The starting design is a helical minibinder of 74 residues, and it has no reliably predicted position on its target, a nicotinate phosphoribosyltransferase from Aquificae. All structures and binding outcomes here are computed rather than measured.

Target sequence: MIYFISDTHLYHTNIIKLNPLVRKPHFEELILEELERTLSDGDILYHLGDFTWQLYDPEGFLERWKELRGKKVLLMGNHDHRFGDAILGEFFDEVHEFSLVLEAGGLKVLLSHYPALDLRTERFPERQRRVEEEFFERGCDLLIHGHVHYNGGAPMCGCDRKGIPCLNVNVELHGFKPVSLREAVESLGVSTPVRTRRAPEDIK

Starting design: SAYELFERAHRMMERFTVEEFFRMRELAEAFARDGSAVDAIEELFGEEFLRILEEVKREVGGDIDRFDDLIIDP

Predicted structure:
Amino acid sequence: MIYFISDTHLYHTNIIKLNPLVRKPHFEELILEELERTLSDGDILYHLGDFTWQLYDPEGFLERWKELRGKKVLLMGNHDHRFGDAILGEFFDEVHEFSLVLEAGGLKVLLSHYPALDLRTERFPERQRRVEEEFFERGCDLLIHGHVHYNGGAPMCGCDRKGIPCLNVNVELHGFKPVSLREAVESLGVSTPVRTRRAPEDIK
Amino acid sequence: SAYELFERAHRMMERFTVEEFFRMRELAEAFARDGSAVDAIEELFGEEFLRILEEVKREVGGDIDRFDDLIIDP
């Protein structure tokens, strides 16, 4: 089975202060429990970036990450670059600097940490343009991304305004669980309304 | 290195209130863009924090996106 997750932010203490309605104390434990329950041998997990805030592992979260079953693939977020490929290779079987096209579920899926349009900020316009350009140049059907966090009210992502169907798999939007490929494909067909409707409502 | 400066800066930010953190991001963005807001940063967050931001700006060579990666974006 193929799964997606993003923005785990292990050991990111300040994220609790920034997103207090969704990032509660012990959010790392919840993420790891859900992954341990979900992943089996033969599964592939795509982590779409912003993995950990630090390498010091007093709670054992990084050790538990290494013990997870299945193959783990990273699409680097803006905070992952500080560790370098060698260090990231201790936690992931593959590391991709920006994007990857996945052909699965009868679709061409673009994977990226970044959306094609971030409604919260005007920062990183070139990264957003690159996502948009790659989506159309590669003939993709769906963008799966992270990066955009809950911040208490504003619309988070506007990829659909560019004609790009998208799914944000930031843990904050999915009860701190990974999203399966089946769920992602169903989000495009609008027959899986619970996850799609909850994401916008939960962002506030 | 830039990543060492990142860790120092973020360790100091752990002591900020939510209001101070968002104010820091506004001032740091202005600082990164055009070198402004120096007096406000020093007054509100102290001389050591200002020096770290100055060192990060020099380390990234004026690359706004790298400064944002290290300091501004969560």
């Amino acid at each position: 089975m193929i799964y997606f997750i993003s923005d785990t932010h292990l050991y990111h203490t300040n994220i609790i202060k920034l997103n207090p309605l969704v990032r509660k104390p012990h959010f790392e434990e919840l993420i790891l429990e859900e992954l341990e329950r979900t992943l089996s041998d033969g599964d592939i997990l795509y982590h779409l970036g912003d993995f950990t805030w630090q390498l010091y592992d007093p709670e054992g979260f990084l050790e538990r990450w290494k013990e997870l079953r299945g193959k783990k693939v990273l699409l680097m977020g803006n905070h992952d670059h500080r560790f370098g490929d060698a260090i990231l290779g201790e936690f992931f079987d593959e590391v991709h600097e920006f994007s990857l096209v996945l052909e699965a579920g009868g679709l061409k899926v673009l994977l990226s940490h970044y959306p094609a349009l971030d409604l919260r900020t005007e920062r990183f316009p070139e990264r957003q343009r690159r996502v948009e350009e790659e989506f159309f140049e590669r003939g993709c059907d769906l963008l799966i991304h992270g990066h955009v966090h809950y911040n208490g009210g504003a619309p988070m992502c506007g990829c659909d305004r560019k004609g790009i169907p998208c799914l944000n798999v930031n843990v904050e939007l999915h009860g701190f669980k990974p999203v399966s490929l089946r769920e992602a494909v169903e989000s495009l067909g609008v027959s899986t309304p619970v996850r799609t409707r909850r994401a916008p409502e939960d962002i506030k | 290195s830039a990543y060492e400066l990142f860790e120092r800066a973020h360790r100091m930010m752990e002591r900020f209130t939510v209001e101070e953190f968002f104010r820091m991001r506004e001032l740091a963005e202005a600082f990164a863009r055009d070198g402004s807001a120096v007096d406000a940063i020093e007054e509100l967050f102290g001389e050591e924090f200002l020096r770290i931001l100055e060192e990060v700006k020099r380390e990234v060579g004026g690359d706004i996106d790298r400064f944002d990666d290290l300091i501004i974006d969560p």

The first trial is Asp69→Ile, and predicted binding is worse than that of the starting design. The substitution trades a carboxylate in the binder's fifth helix for a branched hydrocarbon, but neither version docks convincingly enough to show why that matters.

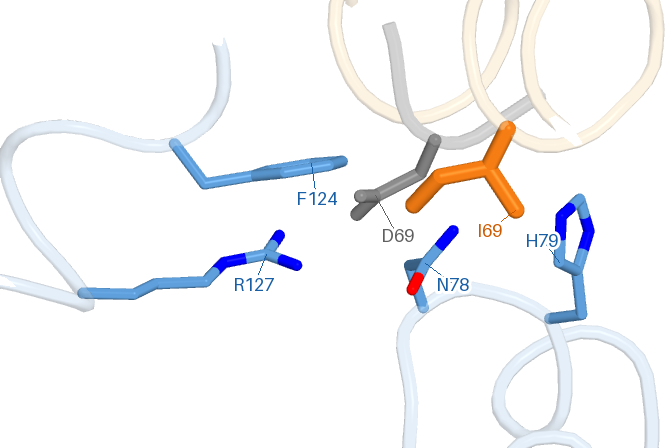
Asp69→Ile, with the old side chain in gray, the new one in orange, and target residues Asn78, His79, Phe124 and Arg127 in blue. These views use one predicted model apiece and draw its polar contacts as dashes; the text follows the consensus of the predictions, so the two can differ.

Taken on its own, Asp73→Tyr appears to disfavor binding in the model. A small acid in the binder's tail becomes a bulky aromatic, and the placement remains uncertain.

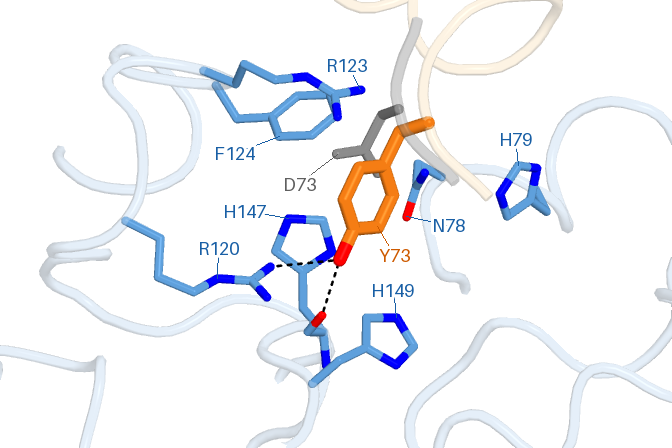
Asp73→Tyr, with target residues including Asn78, His79, Arg123 and Phe124.

For Met13→Leu, the direction of predicted binding is downward. This first-helix position stays hydrophobic but gains a branch, and there are no trustworthy contacts to explain the loss.

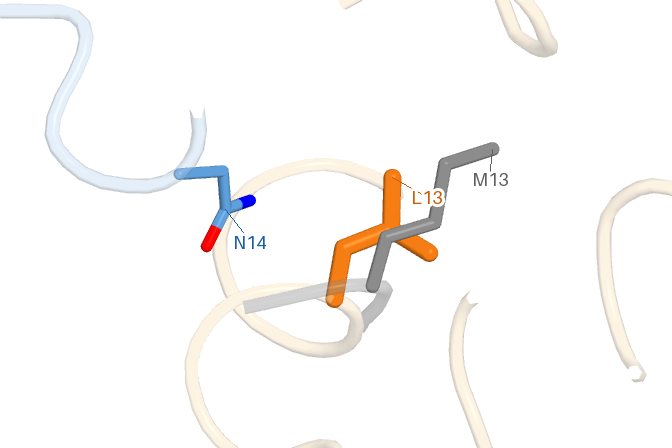
Met13→Leu, with the target's Asn14.

With Phe6→Leu, the expected affinity falls. Exchanging a ring on the first helix for a smaller aliphatic group leaves the docking unresolved.

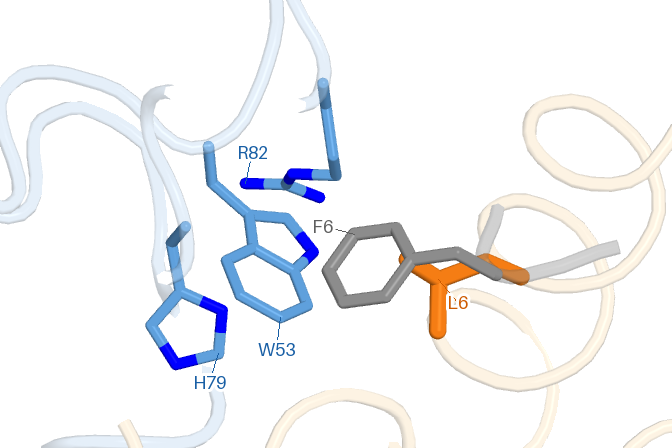
Phe6→Leu, with the target's Trp53, His79 and Arg82.

The Phe16→Met substitution is predicted to be inconsequential. A flexible hydrophobic side chain in this binder loop settles the complex no better than the ring does, and the starting sequence remains the best design so far.

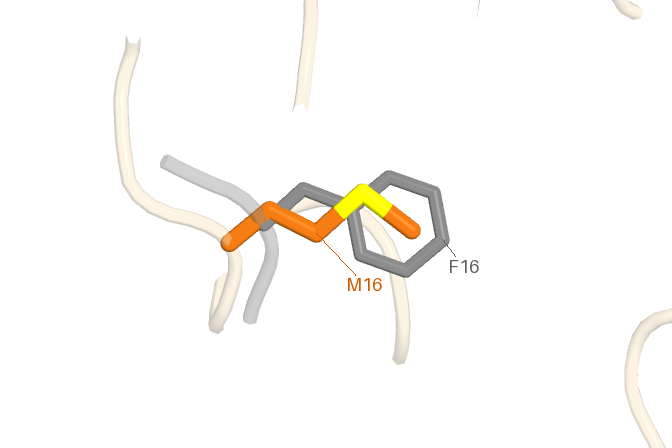
Phe16→Met, with no target residue near enough to draw.

After Phe22→His, predicted binding is better than that of the best design so far. The binder now takes up a definite position, with His22, on its second helix, hydrogen bonding to the backbone of target Lys17 and resting against target Leu18. Histidine keeps a flat ring while adding nitrogens that can hydrogen bond, which plausibly helps locate the helix. The substitution is carried forward.

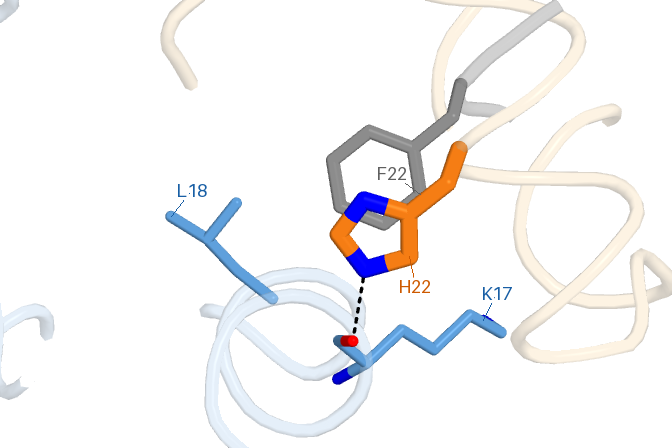
Phe22→His, with the target's Lys17 and Leu18.

On that background, Phe6→Gln appears to favor binding strongly in the model. Phe6 lies against target Trp53, His79 and Arg82, whereas glutamine keeps the Trp53 contact and hydrogen bonds to Arg82. Elsewhere, binder His22 adds a bond to the backbone of target Leu18, and binder Ile72 meets target Arg123. Against that, binder His10 and Phe21 lose contacts with target Asn14, and binder Asp73 approaches the like-charged target Asp50.

Since leucine did not help here, polarity probably matters more than simply removing the ring, although leucine was tried before His22 was present. Gln6 is kept.

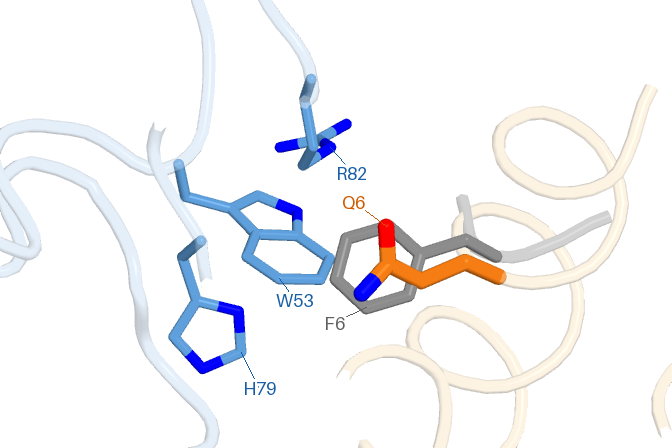
Phe6→Gln, with the target's Trp53, His79 and Arg82.

Pro74→Gln sends predicted binding downward. The binder's terminal proline nestles against target Ile15 and Leu18 while its backbone bonds to target His79. Glutamine makes only a backbone bond to target His12, and binder His22 loses its bond to Leu18. New contacts from binder His10 and Glu14 to target Asn14 and Thr13 apparently cannot repay the loss of a compact ring on that hydrophobic patch.

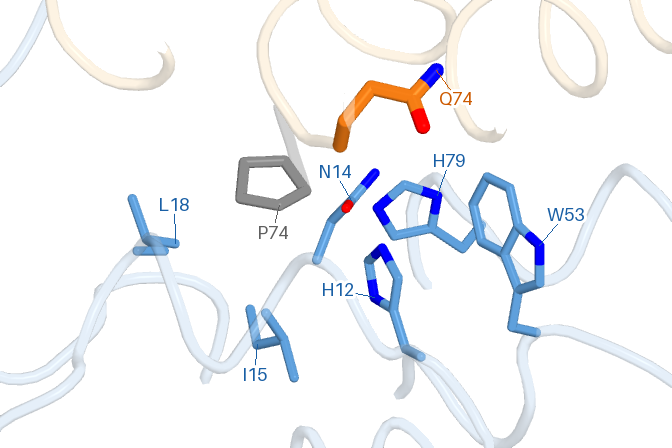
Pro74→Gln, with target residues including His12, Ile15, Leu18 and His79.

With Phe21→Asp, the computed affinity falls sharply. The phenylalanine, on the second helix, lies along target Lys17; the aspartate touches target Leu18 instead and forms no salt bridge with the lysine. Binder Phe16 gains a backbone bond to Lys17, but binder Gln6 loses target Trp53 and Arg82, and binder Glu7 loses its salt bridge to Arg82. Such distant losses suggest that the ring helps hold both helices in register.

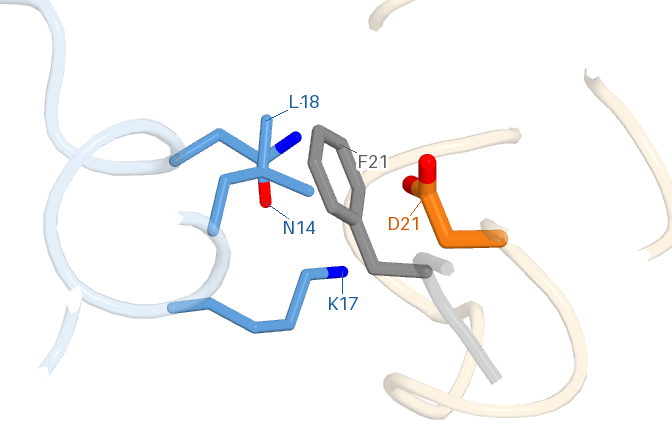
Phe21→Asp, with the target's Asn14, Lys17 and Leu18.

The next trial, Tyr3→His, is predicted to be detrimental. Either ring on the first helix leans on target Arg82, but only tyrosine hydrogen bonds to the backbone of target His81, probably because it reaches farther. The design ranks lower even though binder Asp68 gains a salt bridge with target Arg123 and binder Asp73 moves away from target Asp50.

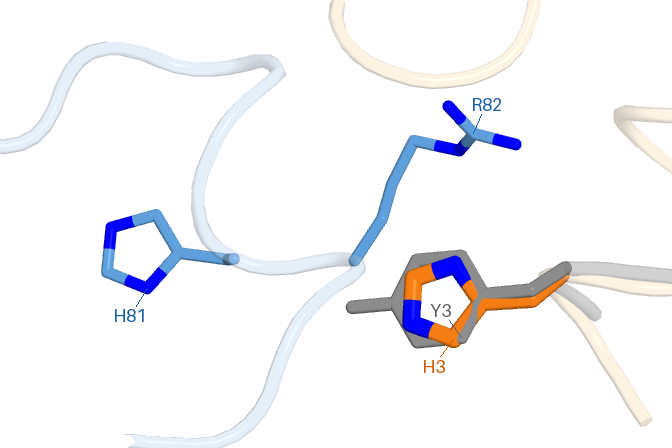
Tyr3→His, with the target's His81 and Arg82.

After Ile72→Val, modelled binding is better than that of the best design so far. Both side chains, on the fifth helix, touch target Arg123, so the visible differences lie elsewhere. Binder His10 gains hydrogen bonds to target Asn14 and Trp53, along with packing against Asn14, and binder Asp73 draws away from target Asp50. One carbon fewer may let the binder seat more comfortably. Val72 is carried forward with Gln6 and His22.

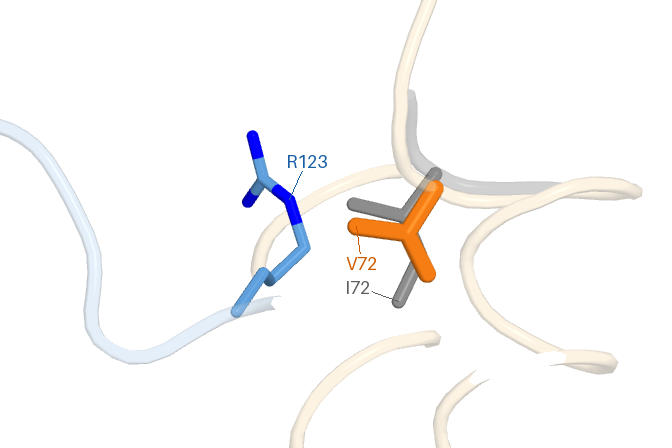
Ile72→Val, with the target's Arg123.

Taken on its own, Glu14→Asp appears binding-neutral in the prediction. The first-helix glutamate hydrogen bonds to target Thr13 and, through its backbone, to target Asn14 and Lys17. The shorter aspartate bonds to Asn14 and keeps the backbone link to Lys17, to which binder Phe16 adds another.

Meanwhile, binder Glu7 loses its bond to target Trp53, binder His10 loses contacts with Asn14, and binder Asp73 again nears target Asp50. Some changes that accompanied Val72 are thus undone at no net cost, so they may not fully explain its advantage. Glu14 stays.

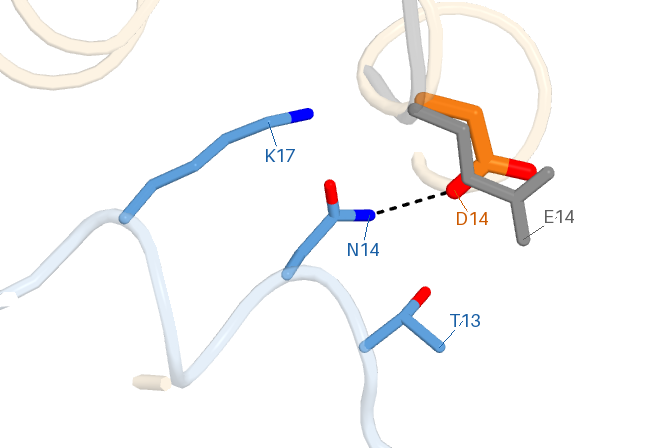
Glu14→Asp, with the target's Thr13, Asn14 and Lys17.

For Glu29→Gln, predicted binding shows no real movement either way. A salt bridge from the second helix to target Arg123 becomes a hydrogen bond, and binder Glu7 loses its bond to target Trp53. A neutral polar partner seems sufficient here, but brings no gain, and Glu29 is retained.

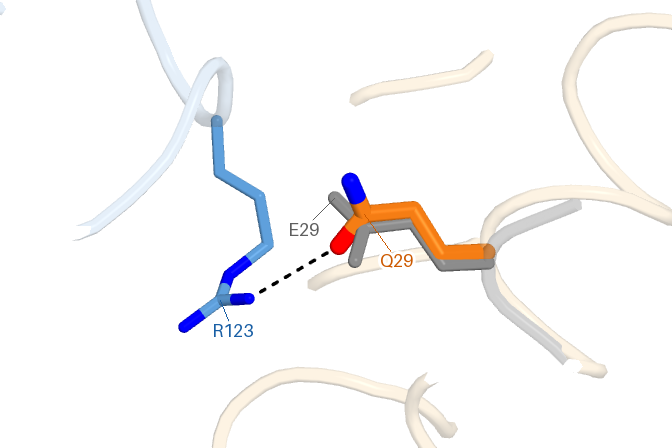
Glu29→Gln, with the target's Arg123.

With His10→Tyr, the expected affinity stays about where it was. Both first-helix residues pack against target Asn14 and Trp53 and make a backbone bond to Asn14. Tyrosine gives up histidine's side-chain bonds to that pair, bonding instead to the side chain and backbone of target Thr13 and touching target His12. The exchange looks even, and His10 remains.

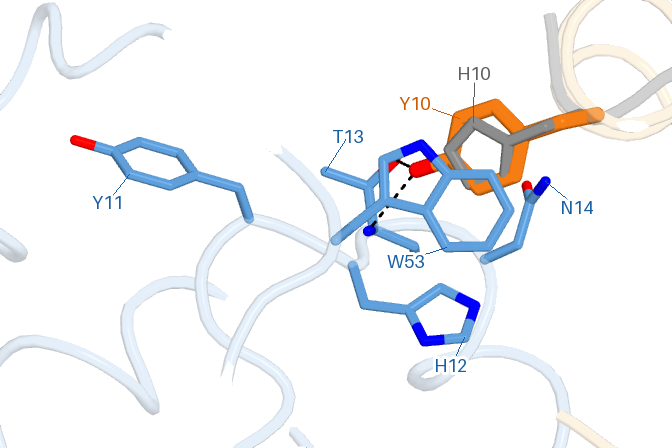
His10→Tyr, with target residues including His12, Thr13, Asn14 and Trp53.

The Asp68→Tyr trial is computed to be inconsequential. Either residue on the fifth helix sits against target Arg123 and Phe124. Binder Phe21 and Arg25 gain packing with target Leu18, as does binder Glu29 with Arg123, while binder Asp73 loses packing with Arg123 and binder Glu7 loses its bond to target Trp53. These shifts may cancel, and the substitution is not kept.

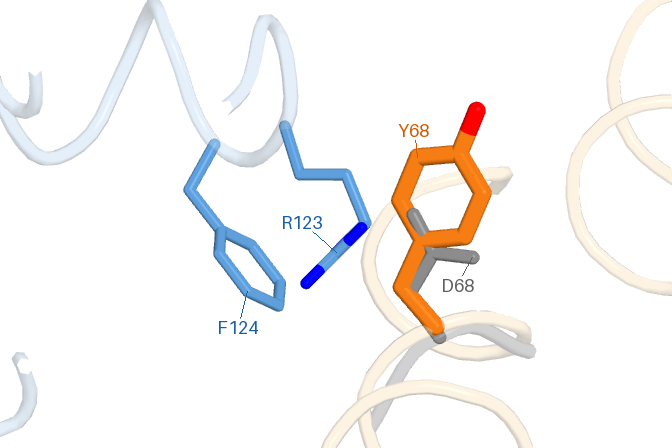
Asp68→Tyr, with the target's Arg123 and Phe124.

The best design overall carries Phe6→Gln + Phe22→His + Ile72→Val. Its predicted binding is far better than that of the start, and its interface is modelled with confidence.

Final design: SAYELQERAHRMMERFTVEEFHRMRELAEAFARDGSAVDAIEELFGEEFLRILEEVKREVGGDIDRFDDLIVDP

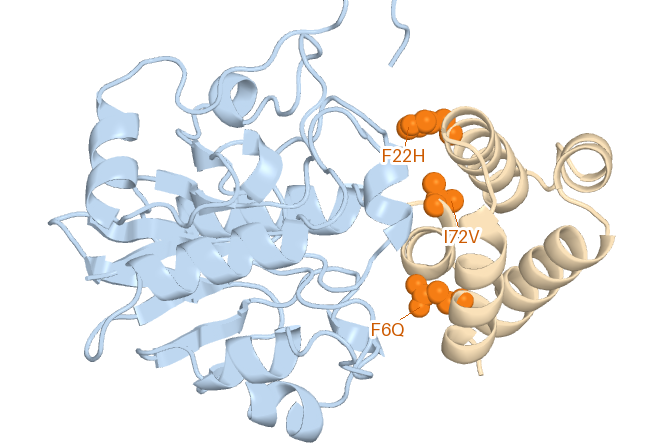
The final complex, with the target in pale blue, the binder in pale orange, and the side chains that differ from the start as orange spheres.

Against this target, the predictions favor a first helix rich in hydrogen-bonding groups. That means a tyrosine at binder position 3 to reach the backbone of target His81, glutamine at 6 beside target Trp53, and, as modelled though never varied, glutamate at 7 for target Arg82. Around target Thr13 and Asn14, binder position 10 accepts histidine or tyrosine, and 14 accepts either acid. Along target Ile15, Lys17 and Leu18, rings are favored: phenylalanine at binder position 21, a histidine that bonds to the target backbone at 22, and proline at 74.

Target Arg123, Phe124 and Arg127 are met by a largely acidic binder surface, where positions 29 and 68 can give up their charge and 72 does better with valine than isoleucine. The predictions argue against an acid at 21, a shorter ring at 3 and a flexible polar residue at 74. With less structural support, they also argue against leucine at 6 or 13 and against replacing the aspartates at 69 and 73 with bulkier, uncharged side chains.